The target is a DUF6968 domain-containing protein from Pseudomonadota, possibly just one domain of it. The site spans helix, strand and loop residues, and the binder is an antibody Fv.

Target sequence: MSTEQDDFQVSLERRLKVQRNPDSIVDIIIQIGYPKWTEPDIEARCPVAIRGDLGRVSDIAGIDPIDAMKNALTFVETYLKQKDSQTKVLWPDGESYF

Starting binder: VH: QVQLQQPGTDLVKPGASVKLSCKASGYILTAPFFHWVKQRPGQGLEWIGNIWNDLGFSNQNEKFKNKATLTVDKSSSTAYMHLSSLTSEDSAVYYCAIDFDGDVYWGQGTTLTVSS VL: DIVMTQSQKFMSTSVGDRVSVTCKASQNVGNELAWYQQKPGQSPKALIYSASNRQSGVPDRFTGSGSGTDFTLTISDVQSEDLTEYFCEQYYRHPFTFGGGTKLEIK

Nothing here is measured: structures and binding outcomes alike are computed. Numbering runs sequentially along each chain, and binder residues are marked heavy or light. Each mutant is built on the template, the best design so far.

## Mutant 1

Problem: Suppose someone swaps in light Y92V. Would that be an upgrade for predicted binding?

Solution: No, a large predicted downgrade. Light Y92 rests against target R51 and hydrogen-bonds to it through its backbone. With valine, no reliable complex emerges, suggesting that a short, branched side chain cannot stand in for the ring.

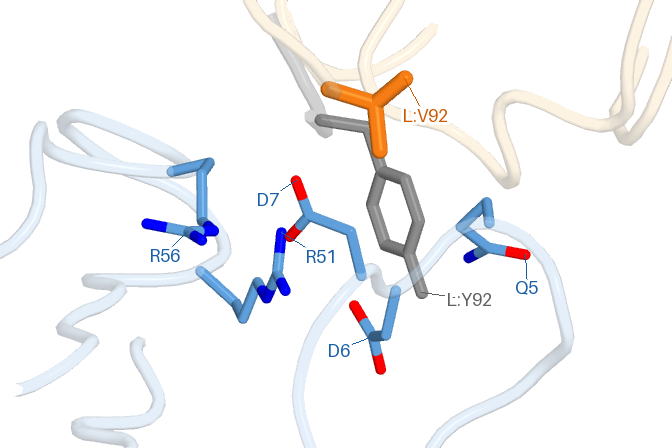
Light Y92V, with the old side chain gray, the new one orange, and target residues including D7, R51 and R56 blue. The close-ups each come from a single predicted structure, whose polar contacts are dashed; the description keeps to bonds found in a majority of the models.

## Mutant 2

Problem: What verdict would you give light E32D + R93K?

Solution: Favourable; predicted binding goes up, and this becomes the template. Light D32 keeps the salt bridge to target R51 while shedding other contacts. Light K93 still touches target D7, without arginine's salt bridge or its hydrogen bonds to the target backbone. Light S50 now meets target G52, but the contacts do not explain the gain, and neither replacement can be credited alone.

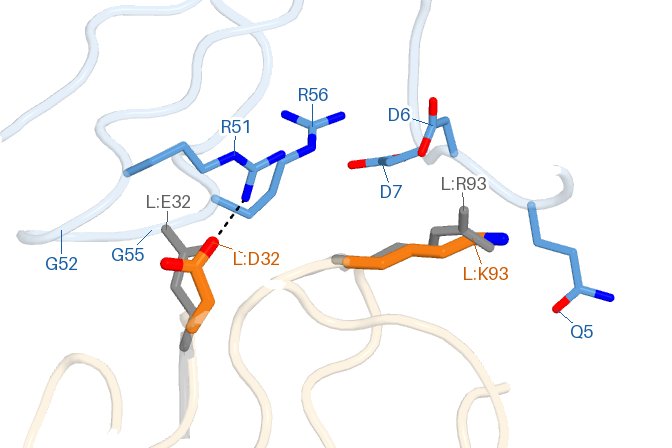
Light E32D + R93K with target D7, R51 and G52.

## Mutant 3

Problem: How does heavy Y27F + S58A with light S50T + F96L fare against the template?

Solution: It is predicted to fare worse. Heavy F27 lacks tyrosine's hydroxyl and loses the hydrogen bond to target Q86, light L96 lets go of target R56, and heavy D101 loses its salt bridge to target K83. Heavy A58 keeps its backbone bond. The losses may outweigh light T50's new hydrogen bond to target G52.

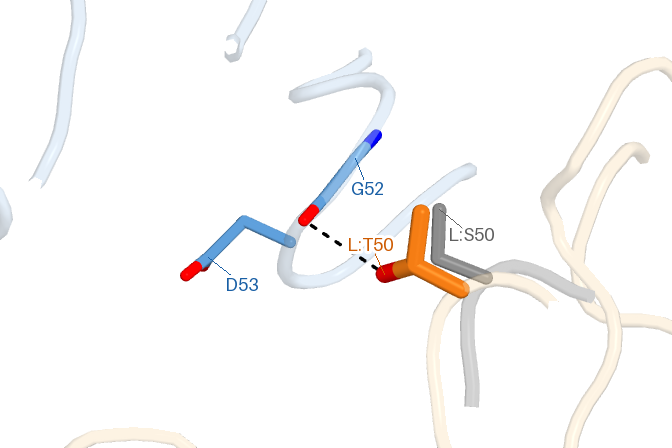
Light S50T with target G52 and D53.

## Mutant 4

Problem: Would heavy A31W with light Y91N + Y92R + F96W be an upgrade?

Solution: No, a predicted downgrade. Light N91 and W96 only graze the target loop around R56, where their predecessors sit snugly. Light R92 brings positive charge near target R51, probably repelling it. Heavy W31 trades a backbone bond to target Q82 for contact with target T78. Any of these could contribute.

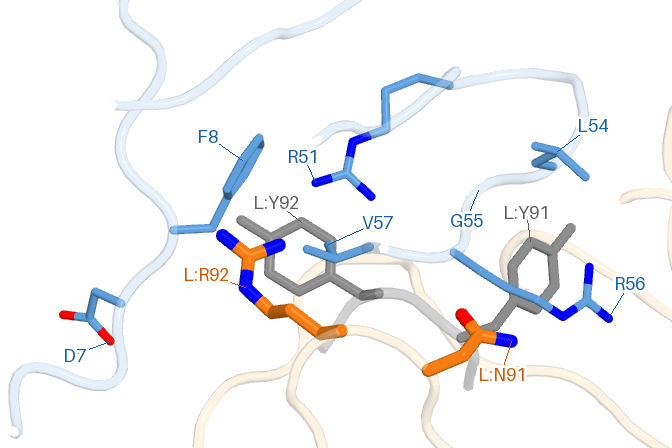
Light Y91N + Y92R with target R51, L54, G55 and R56.

## Mutant 5

Problem: What is your verdict on heavy L29F + W52F + S58R with light D32E?

Solution: Unfavourable; computed binding goes down. Heavy F29 loosens contact with target Q82, heavy R58 loses the backbone bond to target R45, and heavy F52 still meets target F75. Light E32 keeps its salt bridge and regains a hydrogen bond to target G52. No single cause stands out.

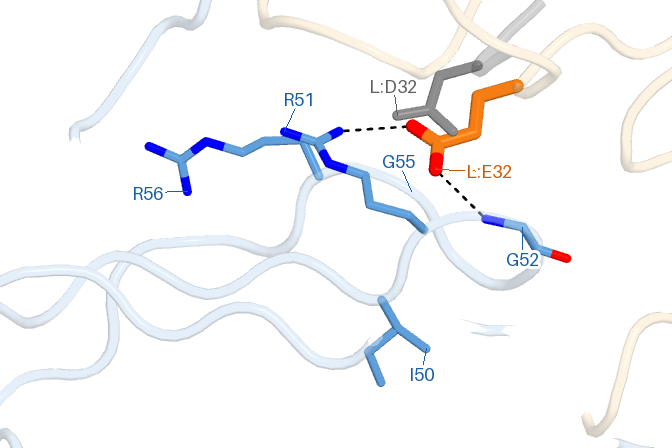
Light D32E with target R51 and G52.

## Mutant 6

Problem: How does heavy L29F + W52F fare on its own?

Solution: About equally, by prediction, so the template stays. Again heavy F29 only brushes target Q82, and heavy F52 preserves the aromatic contact with target F75. The previous decline therefore seems to involve heavy S58R, light D32E or both. The bond to target R45 disappears here too, making its loss a poor explanation.

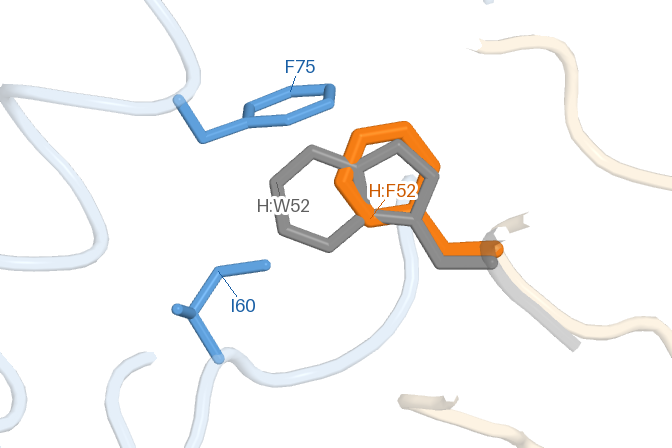
Heavy W52F with target I60 and F75.

## Mutant 7

Problem: Suppose heavy D103E and light Q27L go in. Is that an upgrade?

Solution: No, the prediction is more of a wash. Heavy D103 has only a glancing contact with target R20 in this template, and glutamate makes no lasting one. Light position 27 goes from skimming target Q5 to skimming target E4. Little seems to be at stake, and neither replacement is kept.

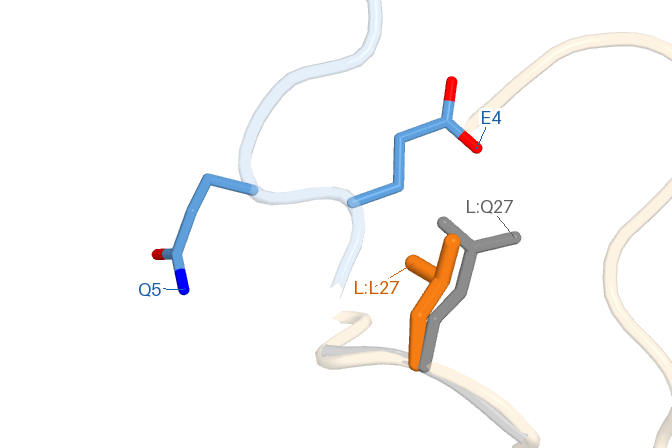
Light Q27L with target E4 and Q5.

## Mutant 8

Problem: What verdict does light D32N + Y49D earn?

Solution: Unfavourable; predicted binding falls sharply, and the binder cannot be placed with confidence. Asparagine removes the charge that light D32 pairs with target R51. Aspartate removes the light Y49 side chain, which lies against target R20 and hydrogen-bonds to it. An acid might suit arginine, but this one may be too short. The two effects are not separated.

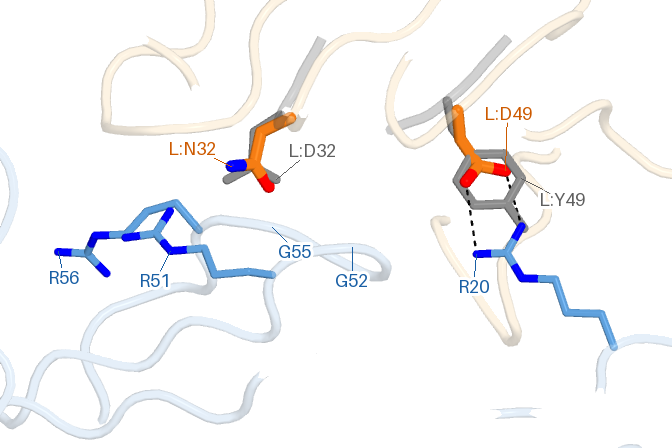
Light D32N + Y49D with target R20 and R51.

## Mutant 9

Problem: How does heavy L29R + S58M with light Y91F + F96L compare with the template?

Solution: It is predicted to fare far worse. The binder shifts on the target, and heavy R29 loses contact with target Q82. Light F91 gives up target L54 and the backbone bond to target R56, although it and light L96 still touch that arginine. Phenylalanine has the same backbone as tyrosine, so the lost bond may reflect the overall shift.

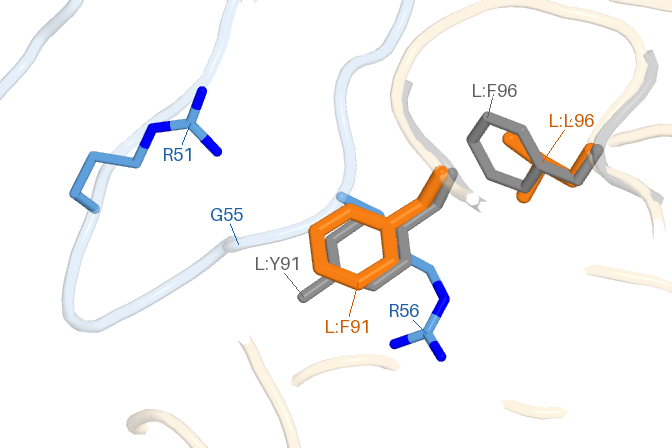
Light Y91F + F96L with target R51, G55 and R56, the old binder laid onto the new pose.

## Mutant 10

Problem: Would swapping in light D32K + K93T be an upgrade?

Solution: No, a steep predicted downgrade, with no dependable arrangement of the complex. Light D32K turns the salt-bridge partner of target R51 into a like charge, while light K93T shortens the side chain touching target D7. Repulsion is a plausible cause, though it is not tested alone.

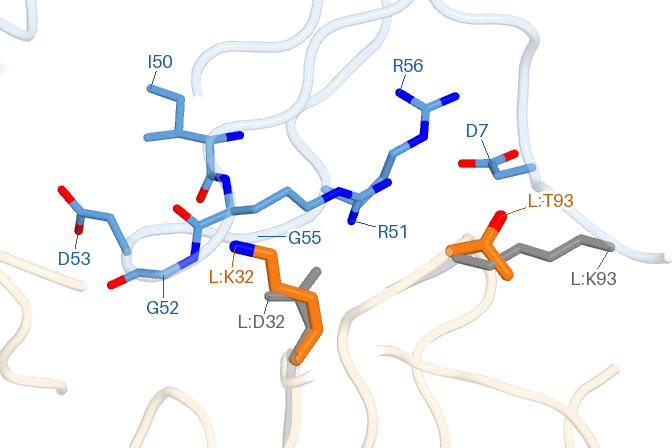
Light D32K + K93T with target D7 and R51, the mutant laid onto the template's pose.

## Mutant 11

Problem: What verdict would you give light N28S?

Solution: Neutral; predicted binding is flat, and the template stands. Neither asparagine nor serine holds a persistent contact with the target, which probably explains why exchanging these small polar residues matters so little.

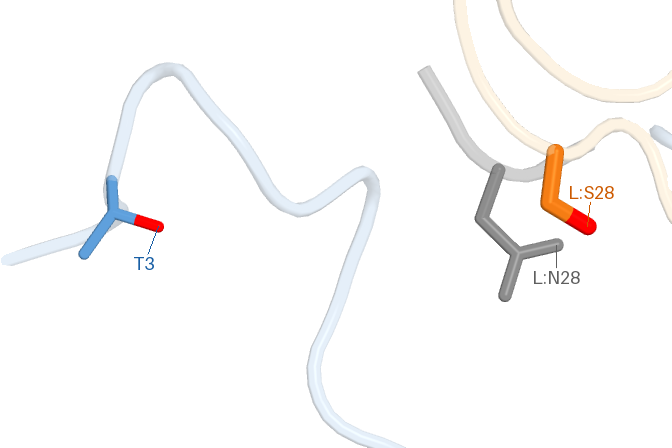
Light N28S with target T3.

## Mutant 12

Problem: How does heavy L29M fare?

Solution: About equally in the prediction, and it is not kept. Leucine leans on target Q82, whereas methionine hardly reaches it. Light S56 gains a hydrogen bond to target R20 while heavy N50 and S58 each lose one, changes that may be minor or offsetting.

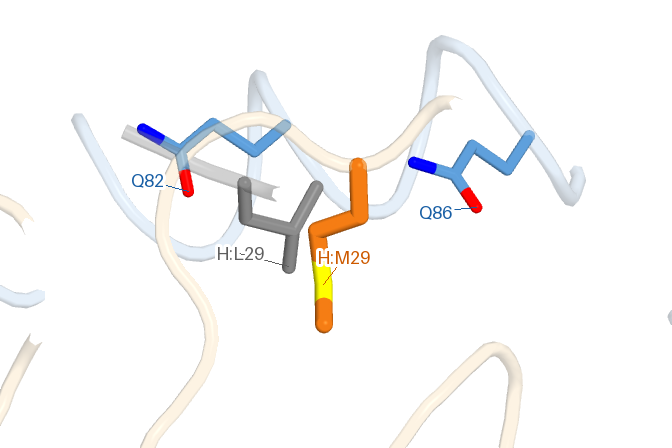
Heavy L29M with target Q82 and Q86.

## Mutant 13

Problem: Suppose someone swaps in heavy W52Y. Would that be an upgrade?

Solution: Yes, a large predicted upgrade, and the new template. Tyrosine lies against target F75 as tryptophan does, but its neighbours rearrange. Heavy F33 trades target S58 for L54, heavy F57 gains target V57 and S58, and heavy T30 and N50 lose hydrogen bonds. A smaller ring may let the interface settle. Yet phenylalanine brings no gain alongside heavy L29F, so the hydroxyl may matter too, in a way the contacts do not show.

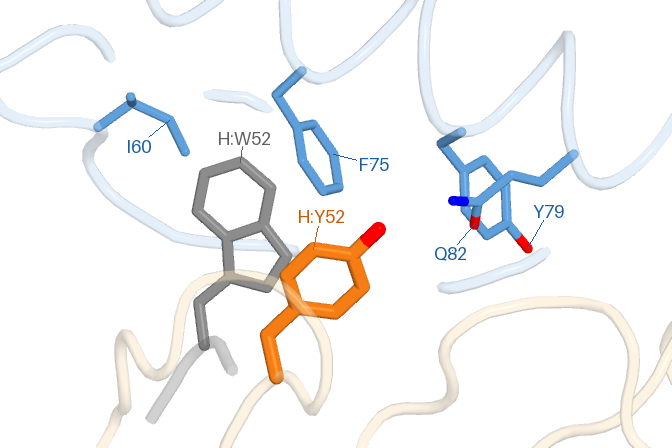
Heavy W52Y with target I60, F75, Y79 and Q82.

## Mutant 14

Problem: What is your verdict on heavy L29N + F57I + F100Y + G102F?

Solution: Favourable; modelled binding goes up, and all four replacements enter the template. Where glycine scarcely reaches the target, heavy F102 nestles against target V18, R20, V26, I28, D53 and K83. Heavy N29 and Y100 add hydrogen bonds to target Q86, which their nonpolar predecessors only touch. Heavy I57 keeps target I60 and F75 but releases target V57 and S58. Covering hydrophobic strand residues and satisfying a polar amide could both help, but their shares are unknown.

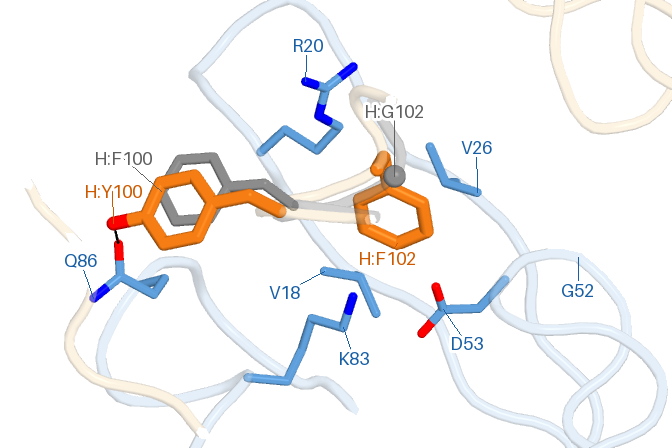
Heavy G102F + F100Y with target V18, R20, V26, K83 and Q86.

## Mutant 15

Problem: How does heavy Y52V with light N28D + Y92V + F96L fare?

Solution: It is predicted to fare far worse, with no trustworthy placement on the target. The rings of heavy Y52, light Y92 and light F96 are removed from target F75, R51 and R56 respectively; light N28 has no stable contact to lose. Light Y92V is damaging alone in mutant 1 and may suffice here.

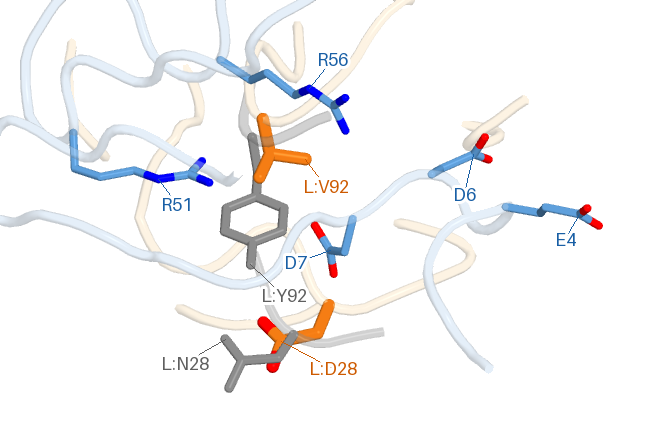
Light Y92V + N28D with target E4, D7, R51 and R56.

## What the target wants

The best design is mutant 14, predicted to bind far better than the start. It carries heavy L29N + W52Y + F57I + F100Y + G102F and light E32D + R93K.

Final binder: VH: QVQLQQPGTDLVKPGASVKLSCKASGYINTAPFFHWVKQRPGQGLEWIGNIYNDLGISNQNEKFKNKATLTVDKSSSTAYMHLSSLTSEDSAVYYCAIDYDFDVYWGQGTTLTVSS VL: DIVMTQSQKFMSTSVGDRVSVTCKASQNVGNDLAWYQQKPGQSPKALIYSASNRQSGVPDRFTGSGSGTDFTLTISDVQSEDLTEYFCEQYYKHPFTFGGGTKLEIK

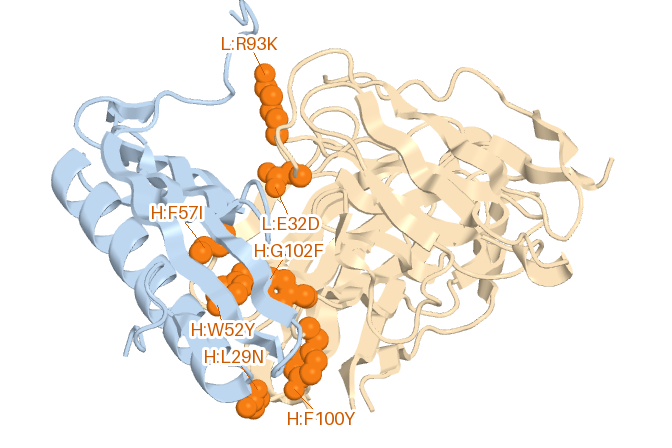
The whole final complex, with the target pale blue, the binder pale orange and side chains that differ from the start as orange spheres.

The predictions most clearly favour tyrosine at heavy 52, against target F75, and at light 92, against target R51. Each is supported by a single replacement.

On the weaker evidence of combined replacements, they favour an acid at light 32 for target R51, with aspartate accompanied by lysine at light 93. They also favour keeping light Y91 and F96 on the target's R56 loop and light Y49 beside target R20. In the heavy chain, the preferred combination puts an aromatic ring at 102 over the target's hydrophobic strand residues, hydrogen-bonding side chains at 29 and 100 for target Q86, and a nonpolar one at 57 for target I60 and F75.

The predictions argue against placing positive charge near target R51, neutralising its acidic partner, or trading the rings at heavy 52 and light 49, 91, 92 and 96 for smaller, nonaromatic side chains.